# Tuning a helical minibinder against Arabidopsis ADF12

The target is actin-depolymerizing factor 12 from Arabidopsis thaliana: MANAASGMAVEDECKLKFLELKAKRNYRFIIFRIDGQQVVVEKLGSPQENYDDFTNYLPPNECRYAVYDFDFTTAENIQKSKIFFIAWSPDSSRVRMKMVYASSKDRFKRELDGIQVELQATDPSEMSLDIIKSRAL

The starting binder has 71 residues: QSVARRLMRRLMMLLRQIDNSEDEAEKEELERQADEVFRRFIRNDPDAFEMLFVFLQAMEEARAARRRRRR

Here is the predicted structure of the unmutated complex.
């Protein structure tokens, strides 16, 4: 049954770039933006960029969606990774923007098969590296 | 249900007031009020996001129509 959730349409590139991230691990992160009519890719982070680079791309007063491919090593020296979905909704963003992103999130997430952890953040402290590490374990 | 509908109606009114205001201080206060109502809305009825999206689209269409008529 095709019960599409309400929300902004999703440009095909969003799913395609996410599939590249999953299959090829060629992006550390992807930042997505709603451009008034649909969700689009705004930024593709290279594998050489780190979490600080990622968080520096997030505007302090505008909402975004993002995925981050978090690599880590367990206490047993095993390399692992988890793909995070991050809903960035800073307190200083306009309420209409917050509403659009909140109401479009579920439809967008349906396009991104393979998300392992979801975070909602209203400021950088809610998506600190410590929080990312604790949610990955 | 009627709580979510009342909060939605209040959000609609506040957003219209923001759109119609020419006073930046008034707009900022209205934004604060709308943010508070929105937080209550999502807490009380998480299933109401479909209704919220439909409302937001209707407001955007009305704004676009006004832009087409301006000189």
């Amino acid at each position: 049954m095709a019960n599409a959730a309400s929300g902004m349409a999703v440009e095909d590139e969003c799913k395609l770039k996410f599939l590249e991230l999953k299959a090829k691990r060629n992006y550390r992160f992807i930042i997505f933006r709603i451009d008034g009519q649909q969700v689009v890719v705004e930024k593709l982070g290279s594998p050489q960029e780190n979490y600080d680079d990622f968080t520096n791309y997030l505007p302090p007063n505008e909402c975004r969606y993002a995925v981050y491919d978090f690599d880590f090593t367990t206490a047993e020296n095993i390399q692992k990774s988890k793909i995070f979905f991050i809903a960035w909704s800073p307190d200083s963003s306009r309420v209409r923007m917050k509403m659009v992103y909140a109401s479009s999130k579920d439809r967008f997430k349906r396009e991104l098969d393979g998300i392992q952890v979801e975070l909602q953040a209203t400021d950088p402290s809610e998506m600190s590296l410590d929080i990312i590490k604790s949610r990955a374990l | 249900q009627s709580v979510a509908r009342r909060l939605m109606r209040r959000l609609m009114m506040l957003l219209r007031q923001i759109d119609n205001s020419e006073d930046e201080a008034e707009k900022e206060e209205l934004e604060r009020q709308a943010d508070e109502v929105f937080r209550r809305f999502i807490r009380n009825d998480p299933d109401a996001f479909e209704m919220l999206f439909v409302f937001l689209q209707a407001m955007e269409e009305a704004r676009a129509a006004r832009r087409r008529r301006r000189r």

The site centers on a target helix carrying V95, R96, K98, M99, V100, A102, S103 and S104. Beside it lie loop residues D91, S93 and R94, and N3, S6, G7 and M8 near the target's N-terminus. Three binder helices meet this surface. All structures and binding outcomes here are computational predictions, not measurements.

## A65V

True or false: the A65V mutant is predicted to outperform the starting design. False, the two roughly tie.

Binder position 65 sits on helix 3, and neither alanine nor valine makes lasting contact with the target. The starting design remains the running best.

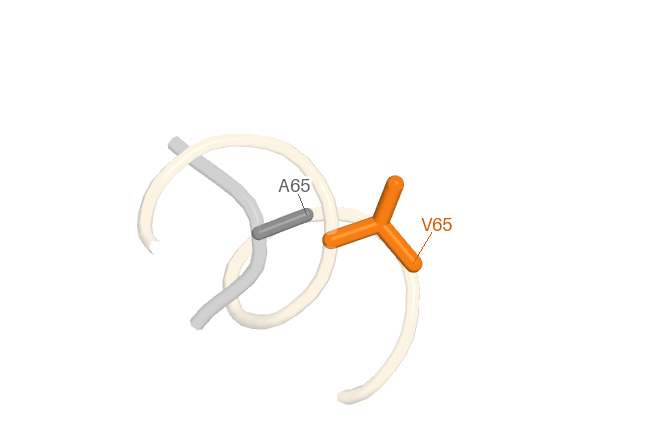
A65V, with the old side chain in gray and the new one in orange; target residues, blue in these close-ups, are too distant to appear. In every panel, a dashed line is a polar contact in that particular model; some don't hold up in repeat predictions, and the text doesn't count them.

## F38L

Would F38L help or hurt the predicted interaction? It would hurt.

On binder helix 2, F38 rests against the target's V95, K98 and M99. The smaller leucine no longer reaches V95. Binder F55 picks up target M99, but binder E50 leaves target S6 and binder F53 leaves target S103. Those wider changes may be part of the cost.

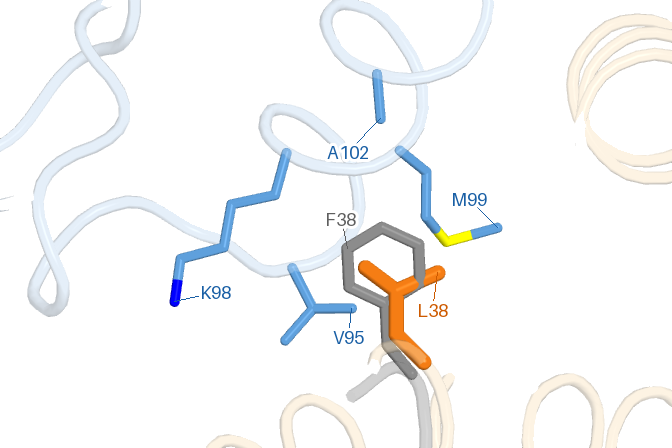
F38L beside target V95, K98, M99 and A102.

## E50D, F53Q and E60D

Will the target be bound less tightly after E50D, F53Q and E60D? Yes, the prediction is less tightly.

All three lie on binder helix 3. F53 covers the target's S6, G7, M8 and S103, whereas glutamine offers only a hydrogen bond to S103. The shortened D50 loses target S6, and binder F49 slips off S103. D60 gains a salt bridge to target R96, which apparently cannot make up for the lost packing.

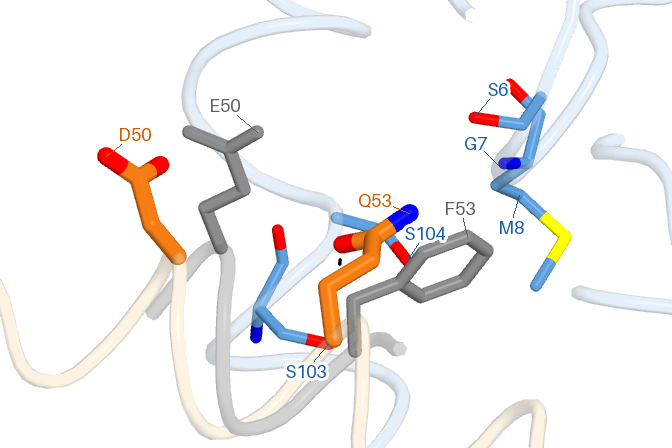
F53Q and E50D near target S6, G7, M8, S103 and S104.

## F38R

Does F38R compromise binding relative to the running best? Yes, it is predicted to.

Arginine's long chain still lies along the target's V95, K98 and M99, but it brings a positive charge close to K98, where repulsion is likely. Binder E50 also loses target S6, and binder L56 loses target V100.

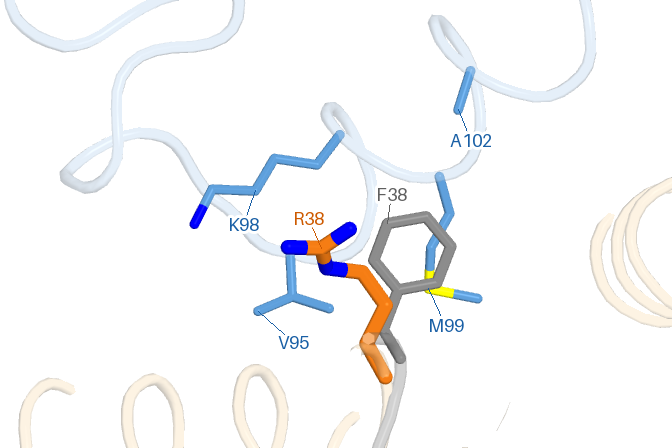
F38R beside target V95, K98, M99 and A102.

## A34W

Is A34W predicted to strengthen or weaken binding? To weaken it greatly.

The small A34 on binder helix 2 sits directly against target V95. With tryptophan there, the model finds no convincing way to dock the binder. The bulky ring probably has no room at such a close approach.

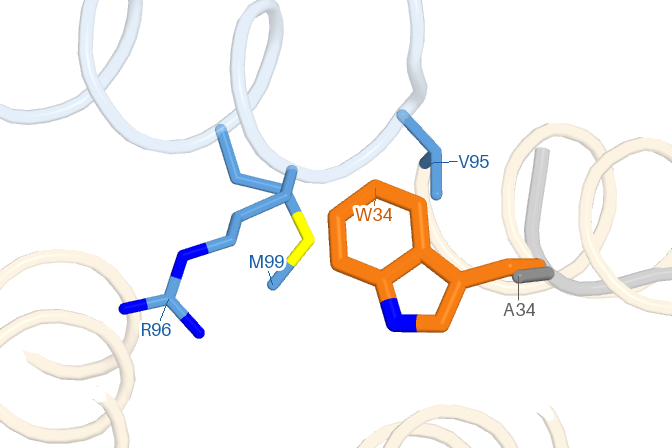
A34W laid onto the earlier design's pose, with target V95, R96 and M99.

## F53H

True or false: F53H is expected to outperform the running best. False, it falls behind.

Histidine touches target G7 and hydrogen-bonds to its backbone, but gives up S6, M8 and S103. Binder L52 takes over from F49 at target S103, and binder E50 loses target S6. The smaller, more polar ring seems a poor substitute for phenylalanine's broad coverage.

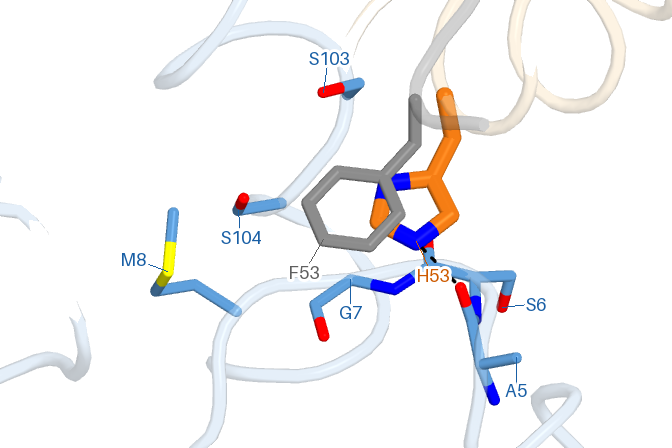
F53H among target A5, S6, G7, M8, S103 and S104.

## L15F, F38M and M59Q

Would L15F, F38M and M59Q together help or hurt? They are predicted to hurt badly.

No reliable complex emerges. In the running best, L15 on binder helix 1 and F38 on helix 2 both touch target M99, while M59 on helix 3 only grazes target R96. Reshaping two neighbors of M99 at once may spoil the fit, though no single substitution can be blamed.

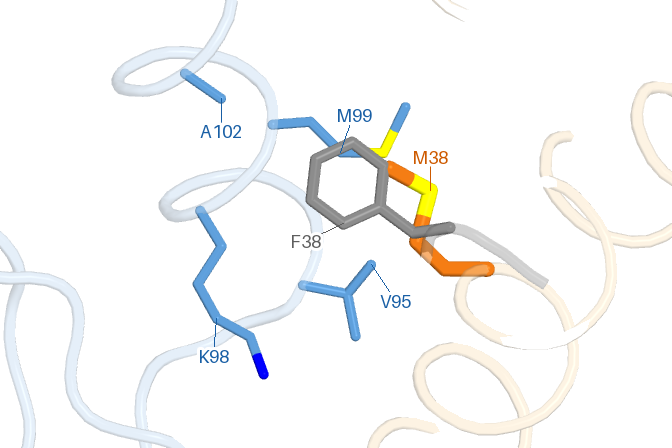
F38M with target V95, K98, M99 and A102.

## L15R, D35A and F38L

Will the target be bound less tightly after L15R, D35A and F38L? Yes, far less tightly by prediction.

The binding mode becomes uncertain. Binder position 15 puts a charge where leucine met the greasy target M99, and alanine cannot form the salt bridge that D35, on helix 2, made with target K98. F38L has already cost something alone, so all three may contribute.

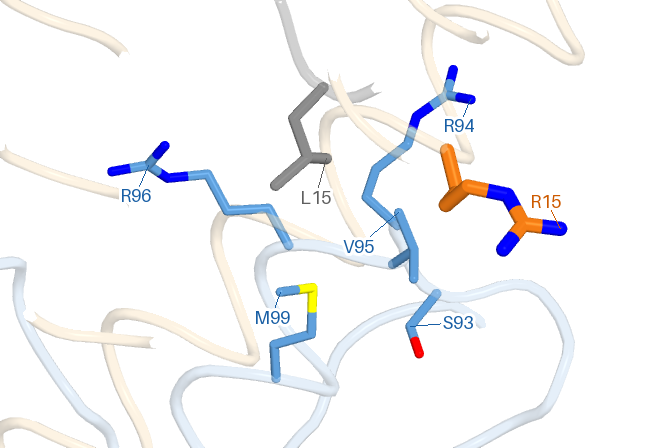
L15R laid onto the earlier design's pose, with target S93, R94, V95, R96 and M99.

## E31I, D35F and F53H

Does combining E31I, D35F and F53H compromise binding? Yes, severely, according to the prediction.

The model cannot place this mutant with confidence. E31, on binder helix 2, normally leans on target R94 and hydrogen-bonds to the backbone of V95. Isoleucine's side chain cannot make that bond, and phenylalanine at 35 cannot pair with target K98. Both losses come on top of the unfavorable F53H.

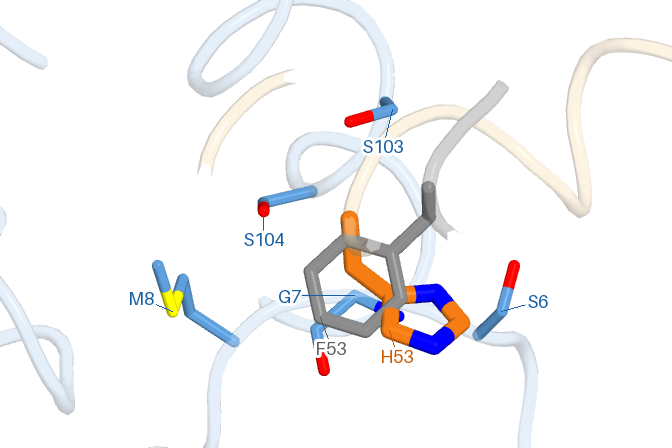
F53H laid onto the earlier design's pose, with target S6, G7, M8, S103 and S104.

## L15Q

Is L15Q predicted to strengthen or weaken binding? To weaken it sharply.

Glutamine still touches target M99, but the binder shifts. The salt bridge to target R94 passes from binder E28 to E31, and binder F49 loses target S103. A polar amide is probably a poor partner for methionine, letting the whole interface settle differently.

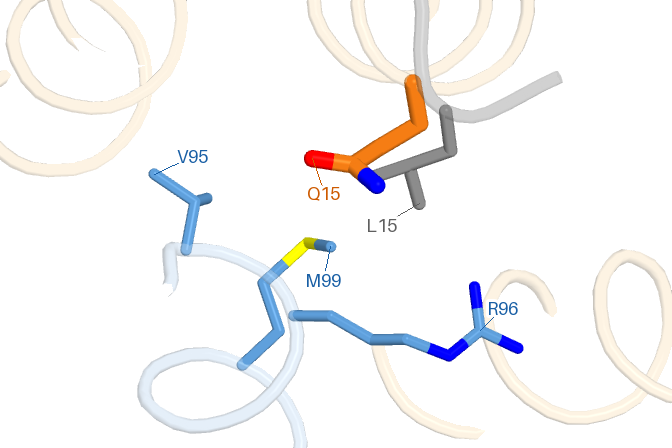
L15Q beside target V95, R96 and M99.

## D35F

True or false: D35F is predicted to outperform the running best. False, it does far worse.

This substitution alone leaves no dependable docked structure. It replaces the binder's salt bridge to target K98 with a large nonpolar ring. Either the missing polar partner or the added bulk could be responsible.

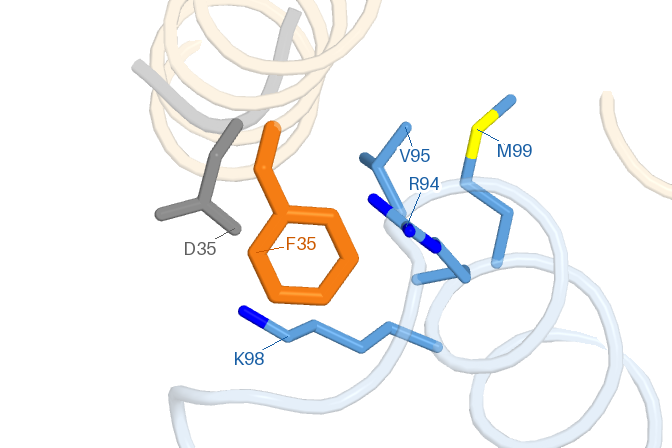
D35F laid onto the earlier design's pose, with target R94, V95, K98 and M99.

## R39E, F53L and E60G

Would R39E, F53L and E60G help or hurt the modelled interaction? They would hurt it a great deal.

Again the binder has no clear placement. R39E, on helix 2, removes a positive charge near target K98, which looks sensible on paper. But F53L takes the ring from the target's S6–M8 loop, and E60G puts a flexible glycine into helix 3 at a position with no stable target contact. Their separate effects are unknown.

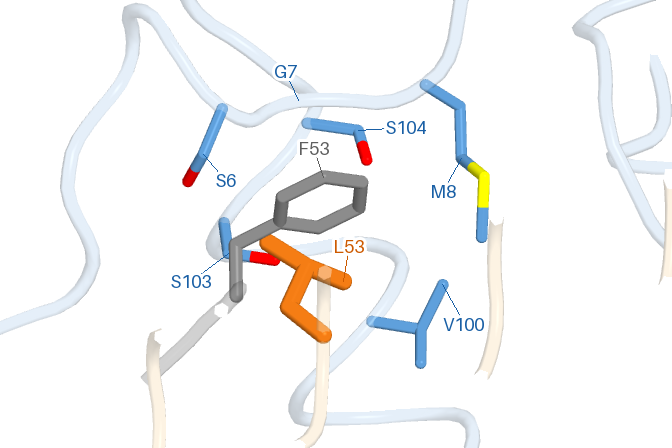
F53L with target S6, G7, M8, V100, S103 and S104.

## D35N, L56Y and A65V

Will the target be bound less tightly after D35N, L56Y and A65V? No, it is predicted to be bound more tightly, and this mutant becomes the running best.

Binder N35 trades the salt bridge to target K98 for a hydrogen bond and also nestles against V95. On helix 3, Y56 keeps leucine's contacts with target M99 and V100 while offering a broader surface. V65 stays clear of the target and was neutral alone, so the gain probably comes from N35, Y56 or both. All three carry forward.

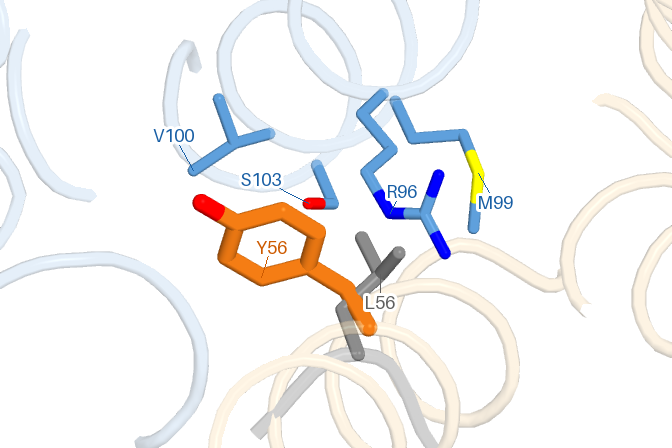
L56Y beside target R96, M99, V100 and S103.

## F38L, F53E and R63E

Does the set F38L, F53E and R63E compromise binding relative to the new running best? Yes, the predicted loss is large.

Binder L38 touches target V95 and K98 but misses M99. E53 retains only target S103, abandoning the S6–M8 loop. On helix 3, R63E removes a like charge near target R96, but also the contact with it. Binder L15 loses R96 too, and binder E50 loses target S6. The thinner packing is a likely cause.

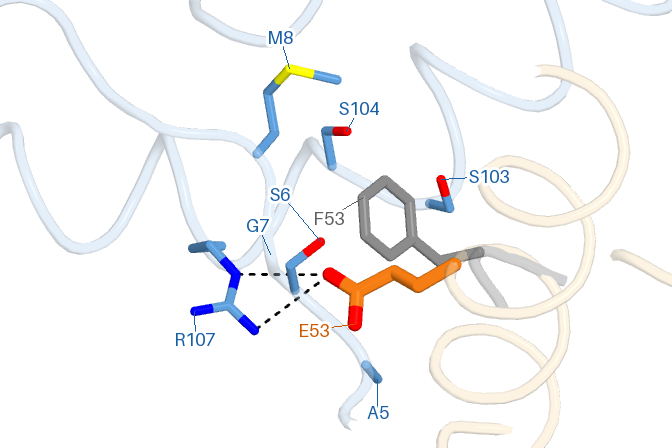
F53E near target A5, S6, G7, M8, S103, S104 and R107.

## F49M

Is F49M predicted to strengthen or weaken binding? To strengthen it, so M49 joins the running best.

At this position on binder helix 3, methionine touches the same target residues as phenylalanine, A102 and S103. The contacts therefore don't explain the gain, though a flexible chain might fit these small residues more snugly than a rigid ring.

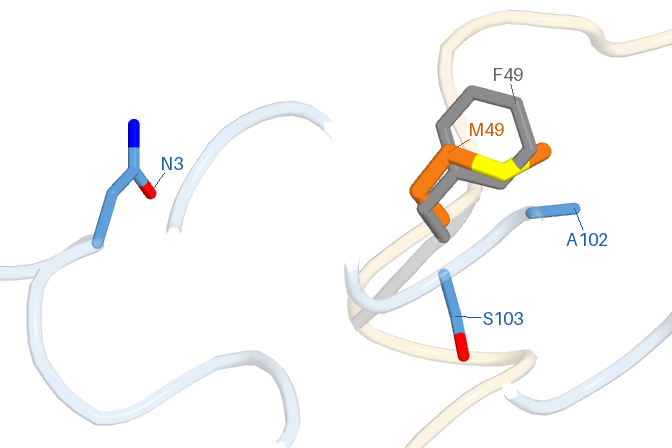
F49M beside target N3, A102 and S103.

## L15F, F53Y and E61P

True or false: L15F, F53Y and E61P together are expected to outperform the running best. False, they fall far short.

Binder F15 keeps target V95, R96 and M99 and adds a backbone hydrogen bond to R96. Y53 keeps phenylalanine's partners and adds a hydrogen bond to the backbone of target G7. Binder position 61 touches no target residue, but proline tends to kink a helix. That may be why nearby E60 loses its salt bridge to target R96 and R63 moves away, although proline is not tested alone.

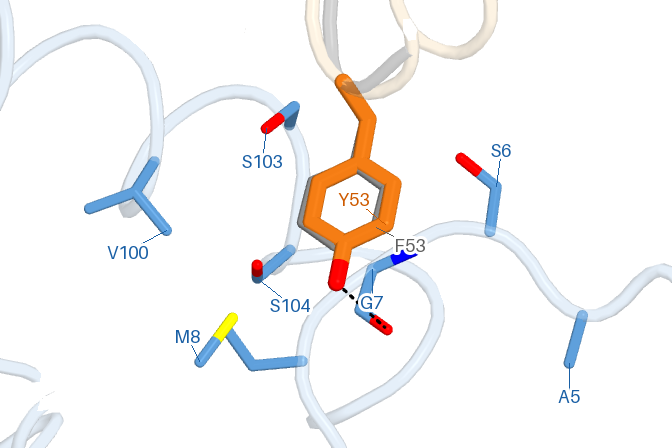
F53Y among target A5, S6, G7, M8, V100, S103 and S104.

## F38L in the new background

Would F38L help or hurt the current running best? Neither, really: predicted binding is about the same, and F38 stays.

Leucine again keeps target K98 and M99 and loses V95, but this time no contacts are lost elsewhere. Binder N35, which now touches V95, may cushion the change. The same substitution can evidently have different costs in different backgrounds.

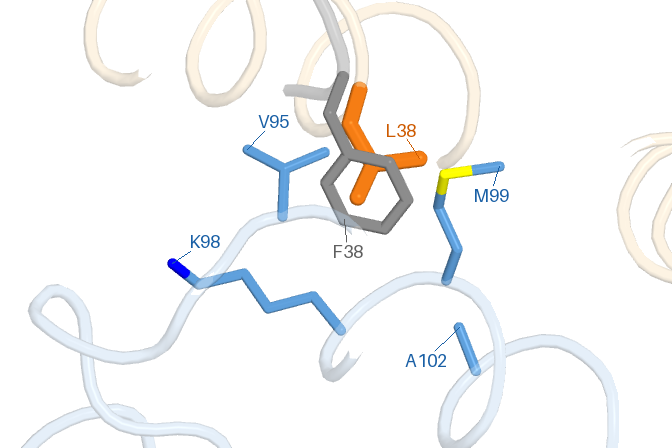
F38L in the updated binder, beside target V95, K98, M99 and A102.

## M13D, A34G and F53Y

Will the target be bound less tightly after M13D, A34G and F53Y? Yes, the model expects weaker binding.

Position 13 on binder helix 1 stays away from the target. G34 only brushes target V95, and Y53 holds target G7, M8 and S103 but not S6. Binder L11 gains V95 while F38 loses it, and binder E28 loses its salt bridge to target R94. Glycine may loosen helix 2, but the three effects cannot be separated.

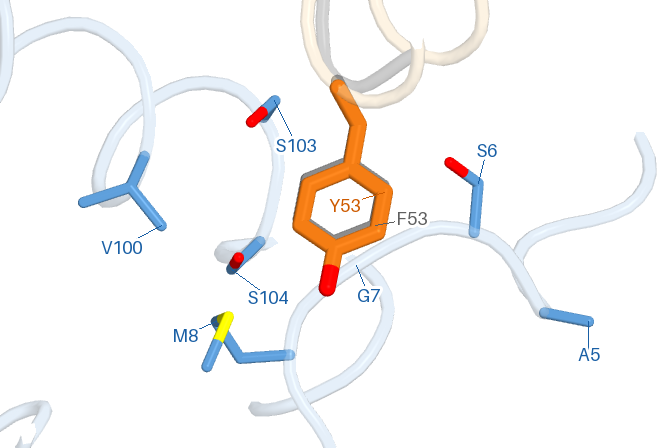
F53Y near target A5, S6, G7, M8, V100, S103 and S104.

## What this target wants

The best design overall carries D35N, F49M, L56Y and A65V. It is predicted to bind far better than the start, with a confidently modelled interface.

Its sequence is: QSVARRLMRRLMMLLRQIDNSEDEAEKEELERQANEVFRRFIRNDPDAMEMLFVFYQAMEEARAVRRRRRR

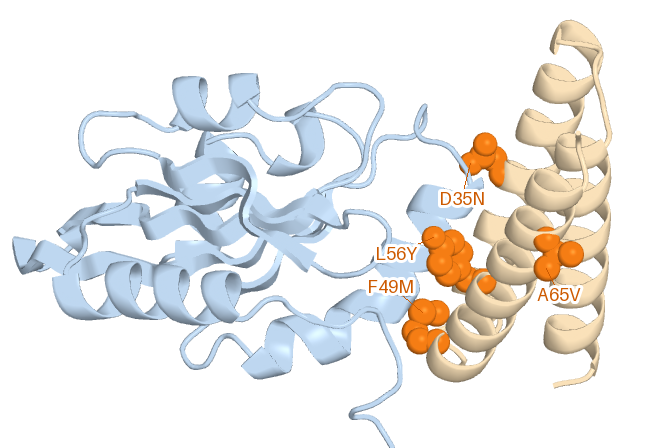
The final complex, with the target in pale blue, the binder in pale orange and the side chains that differ from the start as orange spheres.

The predictions favor a hydrophobic collar around target M99, formed by binder L11, L15, F38, L52 and Y56. Leucine suits position 15, and phenylalanine is the safer choice at 38, although leucine is tolerated in the improved background. Against target V95, they favor a small alanine at binder position 34, with a compact polar residue at 35 to engage target K98.

On binder helix 3, methionine is favored at 49, against target A102 and S103. Phenylalanine at 53 spans the target's S6–M8 loop and S103, and every mutant replacing it fares worse, though only histidine is tried alone. Acidic residues line the rim in the final model: binder E28 pairs with target R94, and binder D19 and E60 pair with target R96, while binder E31 hydrogen-bonds to the backbone of target V95.

The predictions argue against large rings at binder positions 34 and 35, a polar side chain at 15 and a positive charge at 38. Proline or glycine within the helices also deserves caution, although that evidence comes only from combined substitutions.